Client: Let's start with what the target is, and where the binder sits on it. These are the two starting chains.
Target: MNYEQTLQEKVALCLTLQGAKETFPFDNKMHALTIGGKIFALIHMYHGDLFVSVKCQPEKIDQLRDEYQSIIPGYHLNKKHWITLVINEKYDVEPKIEMALIQNSYQLIFDKLPKKAQYTVKFSTND
Starting binder: VSAADMTPAELRAEAIRRMRERARQMPDPDFARRFEELMERSIDNMLRMVDPEDKGFAPTLALLFERTIEQIREAQ

Structure prediction before any mutation:
């Protein structure tokens, strides 16, 4: 697996979402994907694996972890609200499920934005 | 007291306290100073970009410690 290329593919996938922006708030290797200044995905290499962390409804987390070995509790954020997709040679999450999890995180973060910020996100460009 | 029960000011103070404790264990004072500078920015960014209920305090700090140390080593 080409991990740098895979990382860039996941970043690009996140950037297809309306108003999504990439930023580096911690170091140049921790890719934070944001809307309205709030992180909806955190993407980085960790100990040889590619980590993609996203927000998830607490009630869905146990089922997702039972179905997918590559889904663990959010490593870097509140484990009650966040999951991490561990991407390596054993990655078992299908592309459509992965995209749905990213879209779900985006929506959870968007729904918590102040109405003014929601409006700005809806009518911003993705550049 | 969990991160969810802390005010932003209390959370920042605890994060800074742990950062300084980690820096005291570093034998090179110039490395330690650079670590504290970068970590303080990282802590402030986390507080701004992540809602209080979503902060995982200890794992987040551990990750930020690792990344900050590596960033300084790569710049040398």
């Amino acid at each position: 697996m080409n991990y740098e290329q895979t990382l860039q593919e996941k970043v690009a996938l996140c950037l297809t979402l309306q108003g999504a922006k990439e930023t580096f708030p911690f170091d140049n290797k921790m890719h934070a994907l944001t809307i309205g200044g709030k992180i909806f995905a955190l993407i980085h290499m960790y100990h040889g694996d590619l980590f993609v962390s996203v927000k998830c409804q607490p009630e869905k987390i146990d089922q997702l972890r039972d179905e997918y070995q590559s889904i663990i509790p959010g490593y870097h954020l509140n484990k009650k609200h966040w999951i991490t997709l561990v991407i390596n040679e054993k990655y078992d999450v299908e592309p459509k499920i992965e995209m749905a999890l990213i879209q779900n995180s985006y929506q959870l973060i968007f729904d918590k934005l102040p109405k003014k910020a929601q409006y700005t996100v809806k009518f911003s460009t993705n550049d | 007291v969990s991160a969810a029960d802390m005010t932003p000011a209390e959370l920042r103070a605890e994060a800074i306290r742990r950062m300084r404790e980690r820096a005291r264990q570093m034998p090179d004072p110039d490395f330690a100073r650079r670590f504290e500078e970068l970590m303080e920015r990282s802590i402030d960014n986390m507080l701004r970009m992540v809602d209080p209920e979503d902060k995982g305090f200890a794992p987040t700090l551990a990750l930020l410690f690792e990344r900050t140390i590596e960033q300084i080593r790569e710049a040398q």

Consultant: The target is an MmcQ/YjbR family DNA-binding protein from Listeria, and the sequence may be just one domain of it. Every structure and every outcome we discuss is computed, not measured.

The site mixes greasy and positively charged surface. Target Pro25, Phe26, Met30, Ile39, Leu77 and Trp82 offer nonpolar or aromatic contact, while target Lys29, Lys38, Lys55 and Lys112 supply positive charge. The 76-residue binder meets it with helix 2, the loop after it, and helix 3. On helix 2, binder Met49 lies against target Pro25 and Ile39, and the side chain of Asn45 hydrogen-bonds to the backbone of Pro25. In the loop, Asp51, Glu53 and Asp54 form salt bridges with target Lys38, Lys112 and Lys55. On helix 3, Leu63 and Leu64 cover nonpolar surface, Arg67 pairs with target Asp27, and Glu74 pairs with target Lys29.

Client: Round one is Arg48Ile/Glu66Asp, on helices 2 and 3. How does it fare?

Consultant: It is far inferior by the score, so the start remains the incumbent. Arg48 had used its backbone to hydrogen-bond with target Lys38, and Glu66 only grazed target Tyr46 and His47. The variant has no reliably predicted placement, so its new contacts can't be read. The old ones don't explain so large a loss.

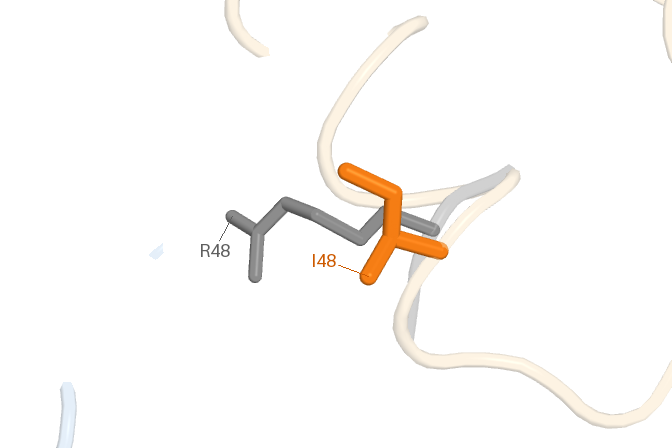
Close-up of the binder's Arg48Ile, old side chain gray and new one orange; no target residue, which would be blue, is close enough to be drawn. Dashes in these pictures mark polar contacts in a single prediction; a bond that most other predictions lack is treated as absent in the text.

Client: Round two is Ser42Ala/Met49Leu/Pro59Glu: two helix 2 positions and one on helix 3.

Consultant: The trio is expected to hurt, and the incumbent stays. Ala42 now touches target Phe26, Leu49 keeps Pro25 and Ile39 and adds Thr23, and Glu59 gains a salt bridge with target Lys79. Elsewhere, binder Met46 trades Phe26 for Pro25, and Arg67 loses target Lys29 and Met30 while gaining Phe26. The local gains don't account for the result; perhaps those shifts cost more than they return.

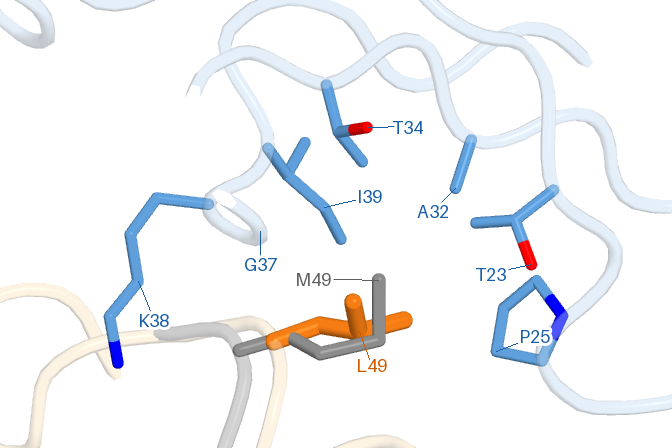
Close-up of the binder's Met49Leu beside target Pro25, Lys38 and Ile39.

Client: Round three combines Asn45Ile/Met49Ser on helix 2 with Leu63Phe on helix 3.

Consultant: By the score this is far inferior to the incumbent, which is kept. Before, Asn45 bonded to the backbone of target Pro25, Met49 covered Pro25 and Ile39, and Leu63 touched target Met30, His44, Tyr46 and His76. No dependable pose replaces them. A likely factor is mismatched polarity: Ile45 can't make the side-chain hydrogen bond, and Ser49 puts a small polar group against nonpolar surface.

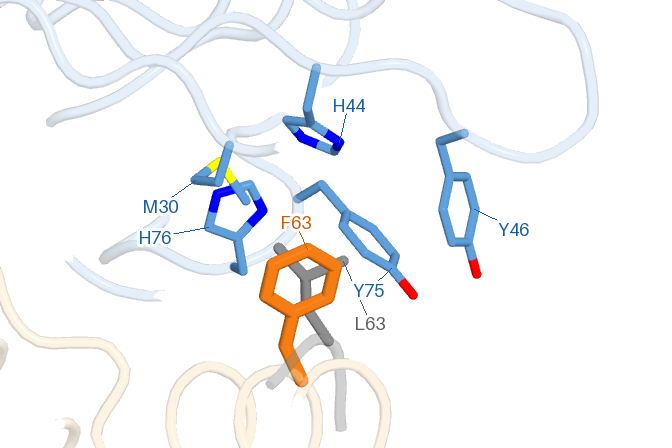
Close-up of the binder's Leu63Phe near target Met30, His44, Tyr46 and His76.

Client: Round four: Glu53Arg/Gly56Ala in the loop, Glu74Asp on helix 3.

Consultant: Expected to hurt badly; nothing is carried forward. Glu53 had paired with target Lys112, Gly56 brushed target His76, Leu77 and Asn78, and Glu74 paired with target Lys29. The model can't place the variant with confidence. Arg53 would bring positive charge towards a lysine, a plausible contributor, though the three mutations can't be separated.

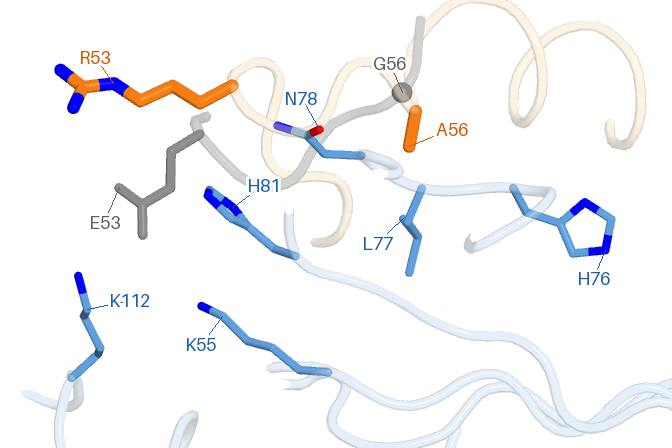
Close-up of the binder's Glu53Arg and Gly56Ala, laid onto the earlier design's pose, near target Asn78 and Lys112.

Client: Round five is Val50Leu/Phe57Leu/Pro59Ala, running from the loop into helix 3.

Consultant: This one is superior by the score and becomes the incumbent. Val50 had touched only target Leu77; Leu50 reaches Ile39 as well. Ala59 now rests against target His76, where Pro59 made only slight contact with Tyr75 and His76. Residue 57 has no lasting target contact either way. The larger nonpolar side chain at 50 probably suits this greasy patch, but the gain belongs to the set.

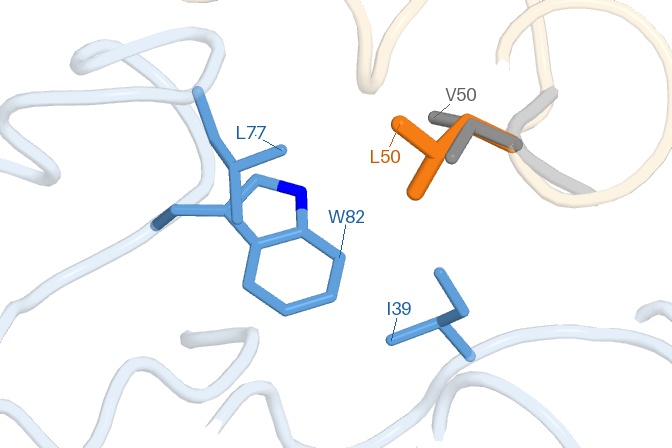
Close-up of the binder's Val50Leu with target Ile39, Leu77 and Trp82.

Client: Round six takes that design and adds Leu50Phe/Asp54Gly in the loop and Gln71Trp on helix 3.

Consultant: The score puts it far below the incumbent, which holds. Asp54 had been busy: a salt bridge with target Lys55, hydrogen bonds to Asn78 and Trp82, and contact with Trp82's surface. Leu50 covered target Ile39 and Leu77, while Gln71 just reached Phe26 and Asp27. The new arrangement is too uncertain to read. Glycine has no side chain to pair with Lys55, which may be part of the damage.

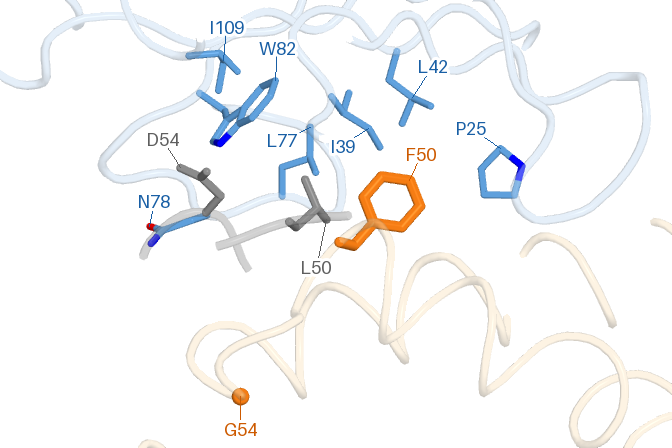
Close-up of the binder's Leu50Phe and Asp54Gly near target Ile39, Leu77, Asn78 and Trp82.

Client: Round seven pairs Met49Leu on helix 2 with Asp51Glu in the loop.

Consultant: Inferior by the score, so the incumbent is unchanged. Leu49 preserves every contact of Met49: target Pro25, Ile39 and the backbone hydrogen bond with Ile39. Glu51 also keeps the salt bridge with target Lys38 and touches more of that lysine. The contacts therefore don't explain the loss.

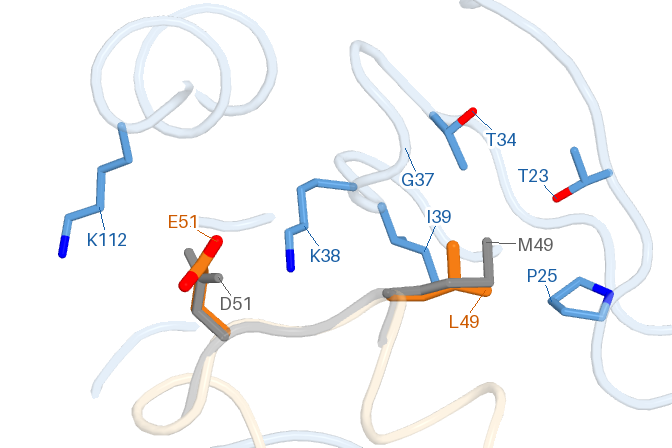
Close-up of the binder's Met49Leu and Asp51Glu with target Pro25, Lys38 and Ile39.

Client: Round eight is Asn45Phe/Asp54Glu/Glu74Arg, one each on helix 2, the loop and helix 3.

Consultant: It is expected to hurt severely, and the incumbent survives. At stake were Asn45's hydrogen bond to target Pro25, Asp54's salt bridge with Lys55 and Glu74's with Lys29. The prediction yields no trustworthy pose. Arg74 would set positive charge against target Lys29, a reasonable suspect, but Phe45 and the longer Glu54 changed too.

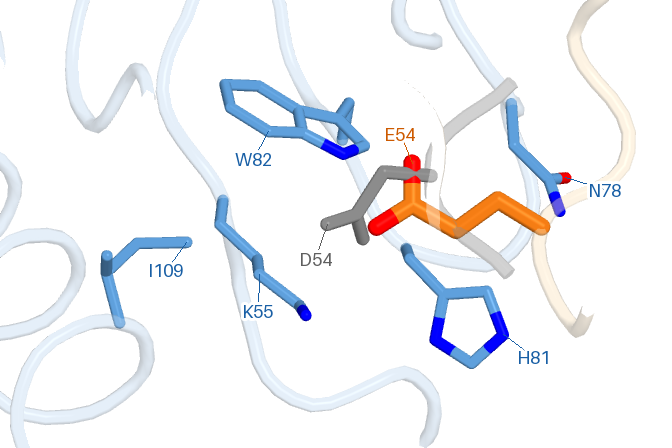
Close-up of the binder's Asp54Glu, laid onto the earlier design's pose, near target Lys55, Asn78 and Trp82.

Client: Round nine stays on helix 3: Thr60Met/Leu64Trp.

Consultant: Far inferior by the score; the incumbent stays. Here the interface can be read. The Thr60 side chain had hydrogen-bonded to the backbone of target His76, while Met60 only skims that residue. Trp64 keeps Leu64's contact with target Phe26 and adds Met30. Met60's nonpolar side chain can't replace the hydrogen bond, which may outweigh the added contact.

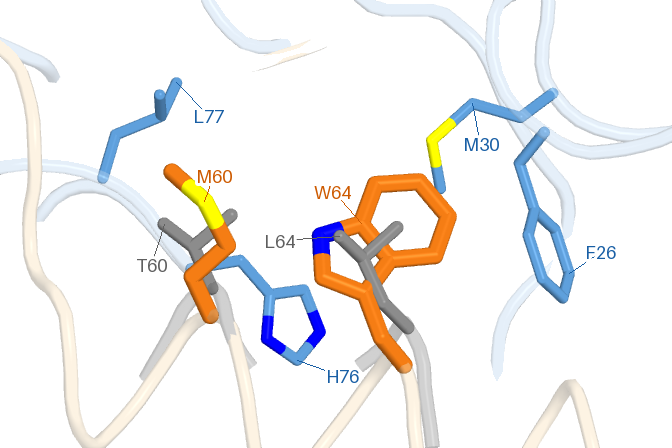
Close-up of the binder's Thr60Met and Leu64Trp near target Phe26, Met30 and His76.

Client: Round ten, also on helix 3, is Ala59Leu/Leu63Val/Leu64Trp.

Consultant: A heavy loss is predicted, and the incumbent is retained. Ala59 had touched target His76, Leu63 had covered Met30, Tyr46 and His76, and Leu64 had met Phe26. None of the replacements can be placed reliably. Side-chain size shifts at all three positions, which may upset the fit, but no one change can be blamed.

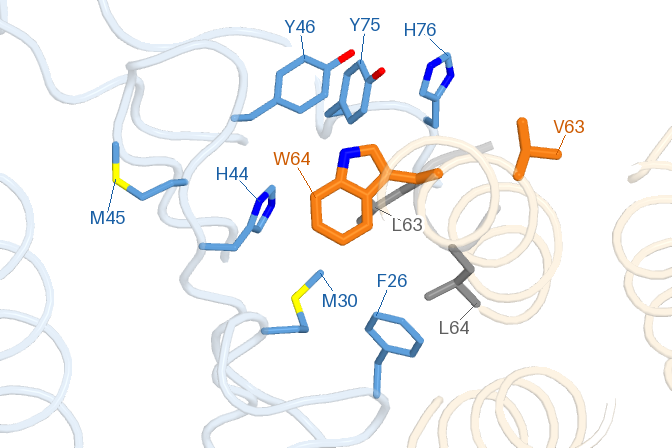
Close-up of the binder's Leu63Val and Leu64Trp with target Phe26, Met30, Tyr46 and His76.

Client: Round eleven: Arg48Trp on helix 2 and Asp54Asn in the loop.

Consultant: This pair is far inferior by the score, leaving the incumbent in place. Arg48's backbone had bonded to target Lys38, and Asp54 had its salt bridge with Lys55 plus contacts to Asn78 and Trp82. The variant's pose is not credible enough to interpret. Asn54 is close to aspartate in size but uncharged, so losing the salt bridge may matter; the part played by Trp48 is unknown.

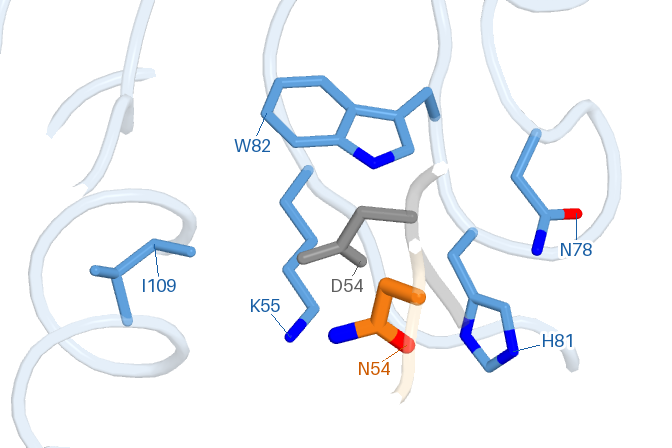
Close-up of the binder's Asp54Asn near target Lys55, Asn78, His81 and Trp82.

Client: Round twelve is Asn45Arg/Glu53Arg/Leu64Ile, across helix 2, the loop and helix 3.

Consultant: It is expected to hurt greatly, so the incumbent carries on. Arg45 retains the hydrogen bond to target Pro25, and Ile64 retains Phe26. Glu53, however, had salt bridges with target Lys55 and Lys112, and Arg53 has no steady contact at all. Nearby, Asp51 loses its salt bridge with Lys38, and Asp54 its backbone bond with Asn78. Reversing the charge at 53 beside lysines is the likeliest reason.

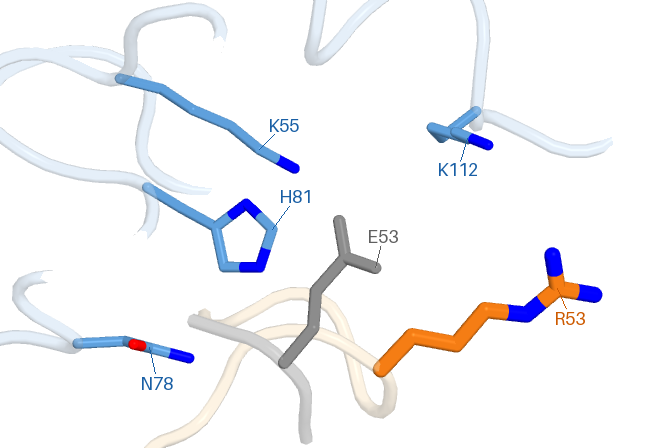
Close-up of the binder's Glu53Arg near target Lys55, Asn78, His81 and Lys112.

Client: Round thirteen: Asp54Ser in the loop, with Glu66Ala/Glu74Lys on helix 3.

Consultant: The score calls it inferior, and the incumbent remains. Ser54 keeps its bonds to target Asn78 and Trp82 but gives up the salt bridge with Lys55. Asp51 swings from Lys38 to Lys55, and Glu53 touches Lys55 too. Ala66 loses a light contact with Tyr46 and His47, while Lys74 faces Lys29 with like charge. Less negative charge against a lysine-rich site probably contributes.

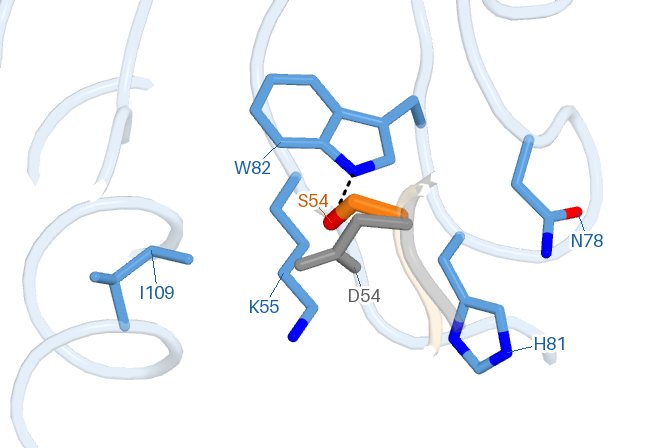
Close-up of the binder's Asp54Ser near target Lys55, Asn78 and Trp82.

Client: Round fourteen is Met49Ile/Asp54Phe/Gln71Met, again spanning helix 2, the loop and helix 3.

Consultant: Far inferior by the score, with the incumbent untouched. Met49 had held target Pro25 and Ile39, Asp54 had paired with Lys55, and Gln71 had glanced off Phe26 and Asp27. What replaces them can't be modelled with confidence. Phe54 has no charge to offer Lys55, one plausible cause among three mutations.

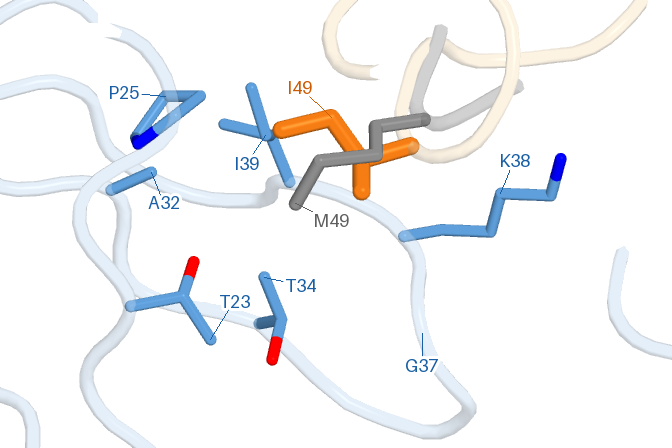
Close-up of the binder's Met49Ile near target Pro25, Lys38 and Ile39.

Client: Round fifteen is Met49Leu on helix 2 with Lys55Leu in the binder's loop.

Consultant: It is far superior by the score and takes over as the incumbent. Leu49 repeats Met49's contacts with target Pro25 and Ile39, including the backbone hydrogen bond. Binder Lys55 had only lightly touched target Asn78; Leu55 lightly touches Leu77 as well. Such small changes don't explain a gain this large. Removing a positive charge near the target's lysines may help, but the pair was tested together.

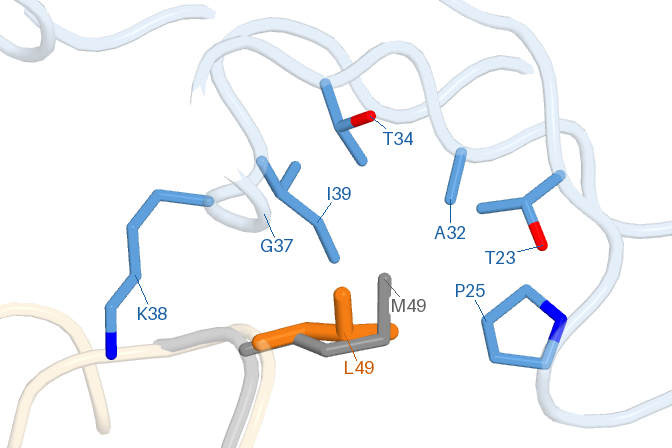
Close-up of the binder's Met49Leu near target Pro25, Lys38 and Ile39.

Client: Round sixteen builds on that with Asn45Trp/Asp54Tyr/Leu63His.

Consultant: The mutations are expected to hurt a great deal, and the incumbent stands. They replace Asn45, bonded to target Pro25; Asp54, paired with Lys55; and Leu63, set against Met30, His44, Tyr46 and His76. No firm pose emerges. Tyr54 lacks aspartate's negative charge, and His63 is more polar than leucine; either could contribute.

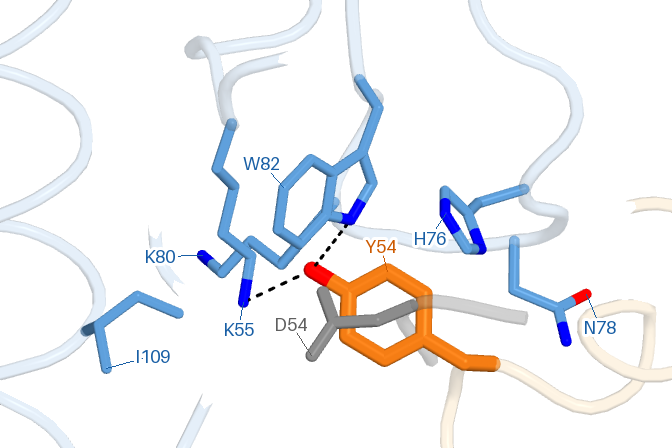
Close-up of the binder's Asp54Tyr near target Lys55, Asn78 and Trp82.

Client: Round seventeen is Asn45Ile on helix 2 with Asp54Phe in the loop.

Consultant: Far inferior by the score, so the incumbent is kept. Asn45's hydrogen bond to target Pro25 and Asp54's salt bridge with Lys55 were the contacts at risk, and the variant has no pose worth interpreting. Both replacements are nonpolar and can make neither interaction, which probably explains at least part of the loss.

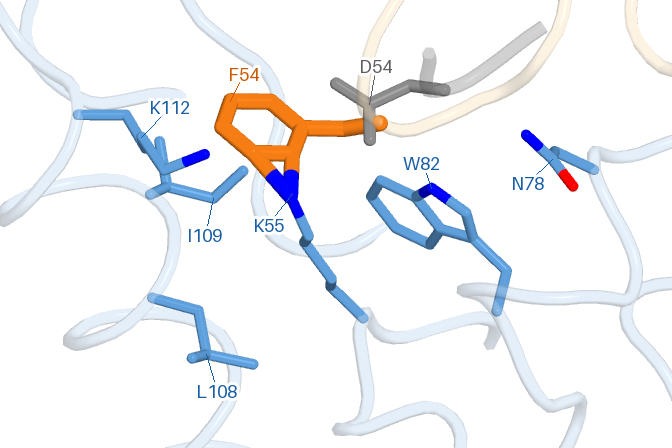
Close-up of the binder's Asp54Phe near target Lys55, Asn78, Trp82 and Lys112.

Client: Which design stands at the end, and how does it compare with the start?

Consultant: The round fifteen design does, and it is far superior to the start by the score. It carries Met49Leu/Val50Leu/Lys55Leu/Phe57Leu/Pro59Ala.
Best design: VSAADMTPAELRAEAIRRMRERARQMPDPDFARRFEELMERSIDNMLRLLDPEDLGLAATLALLFERTIEQIREAQ

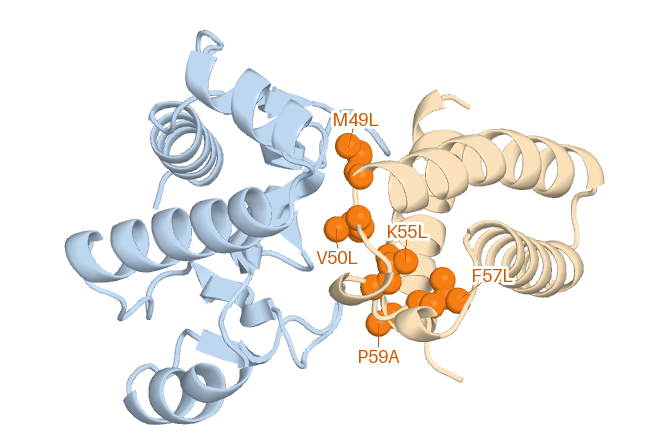
The whole final complex, target pale blue and binder pale orange, with the side chains that differ from the start as orange spheres.

Client: So what does this target want from a binder?

Consultant: The predictions favor negative charge facing the lysines. Keep Asp54 for target Lys55, Glu53 for Lys55 and Lys112, and Glu74 for Lys29. Every replacement tried at these positions sits in a losing round, though always alongside other mutations. Avoid arginine at 53 in particular. Asp51 pairs with Lys38, and glutamate there lost despite keeping that salt bridge.

They also favor medium-sized nonpolar side chains on the greasy surface: Leu49 and Leu50 towards target Pro25, Ile39 and Leu77, and Leu63 and Leu64 towards Met30, Tyr46, His76 and Phe26. Leu49 also appears in two losing rounds, so its value depends on its companions or remains unproven. Tryptophan at 64 lost twice, and contact with Met30 did not rescue it.

Keep the small polar side chains that reach the target's backbone: Asn45 at Pro25 and Thr60 at His76. Still, Arg45 kept its bond in a losing round, so that contact alone is not enough. At binder position 55, leucine is favored over lysine, with the credit shared with Leu49. Above all, avoid placing positive charge against the lysines or giving up polar contacts for bulk.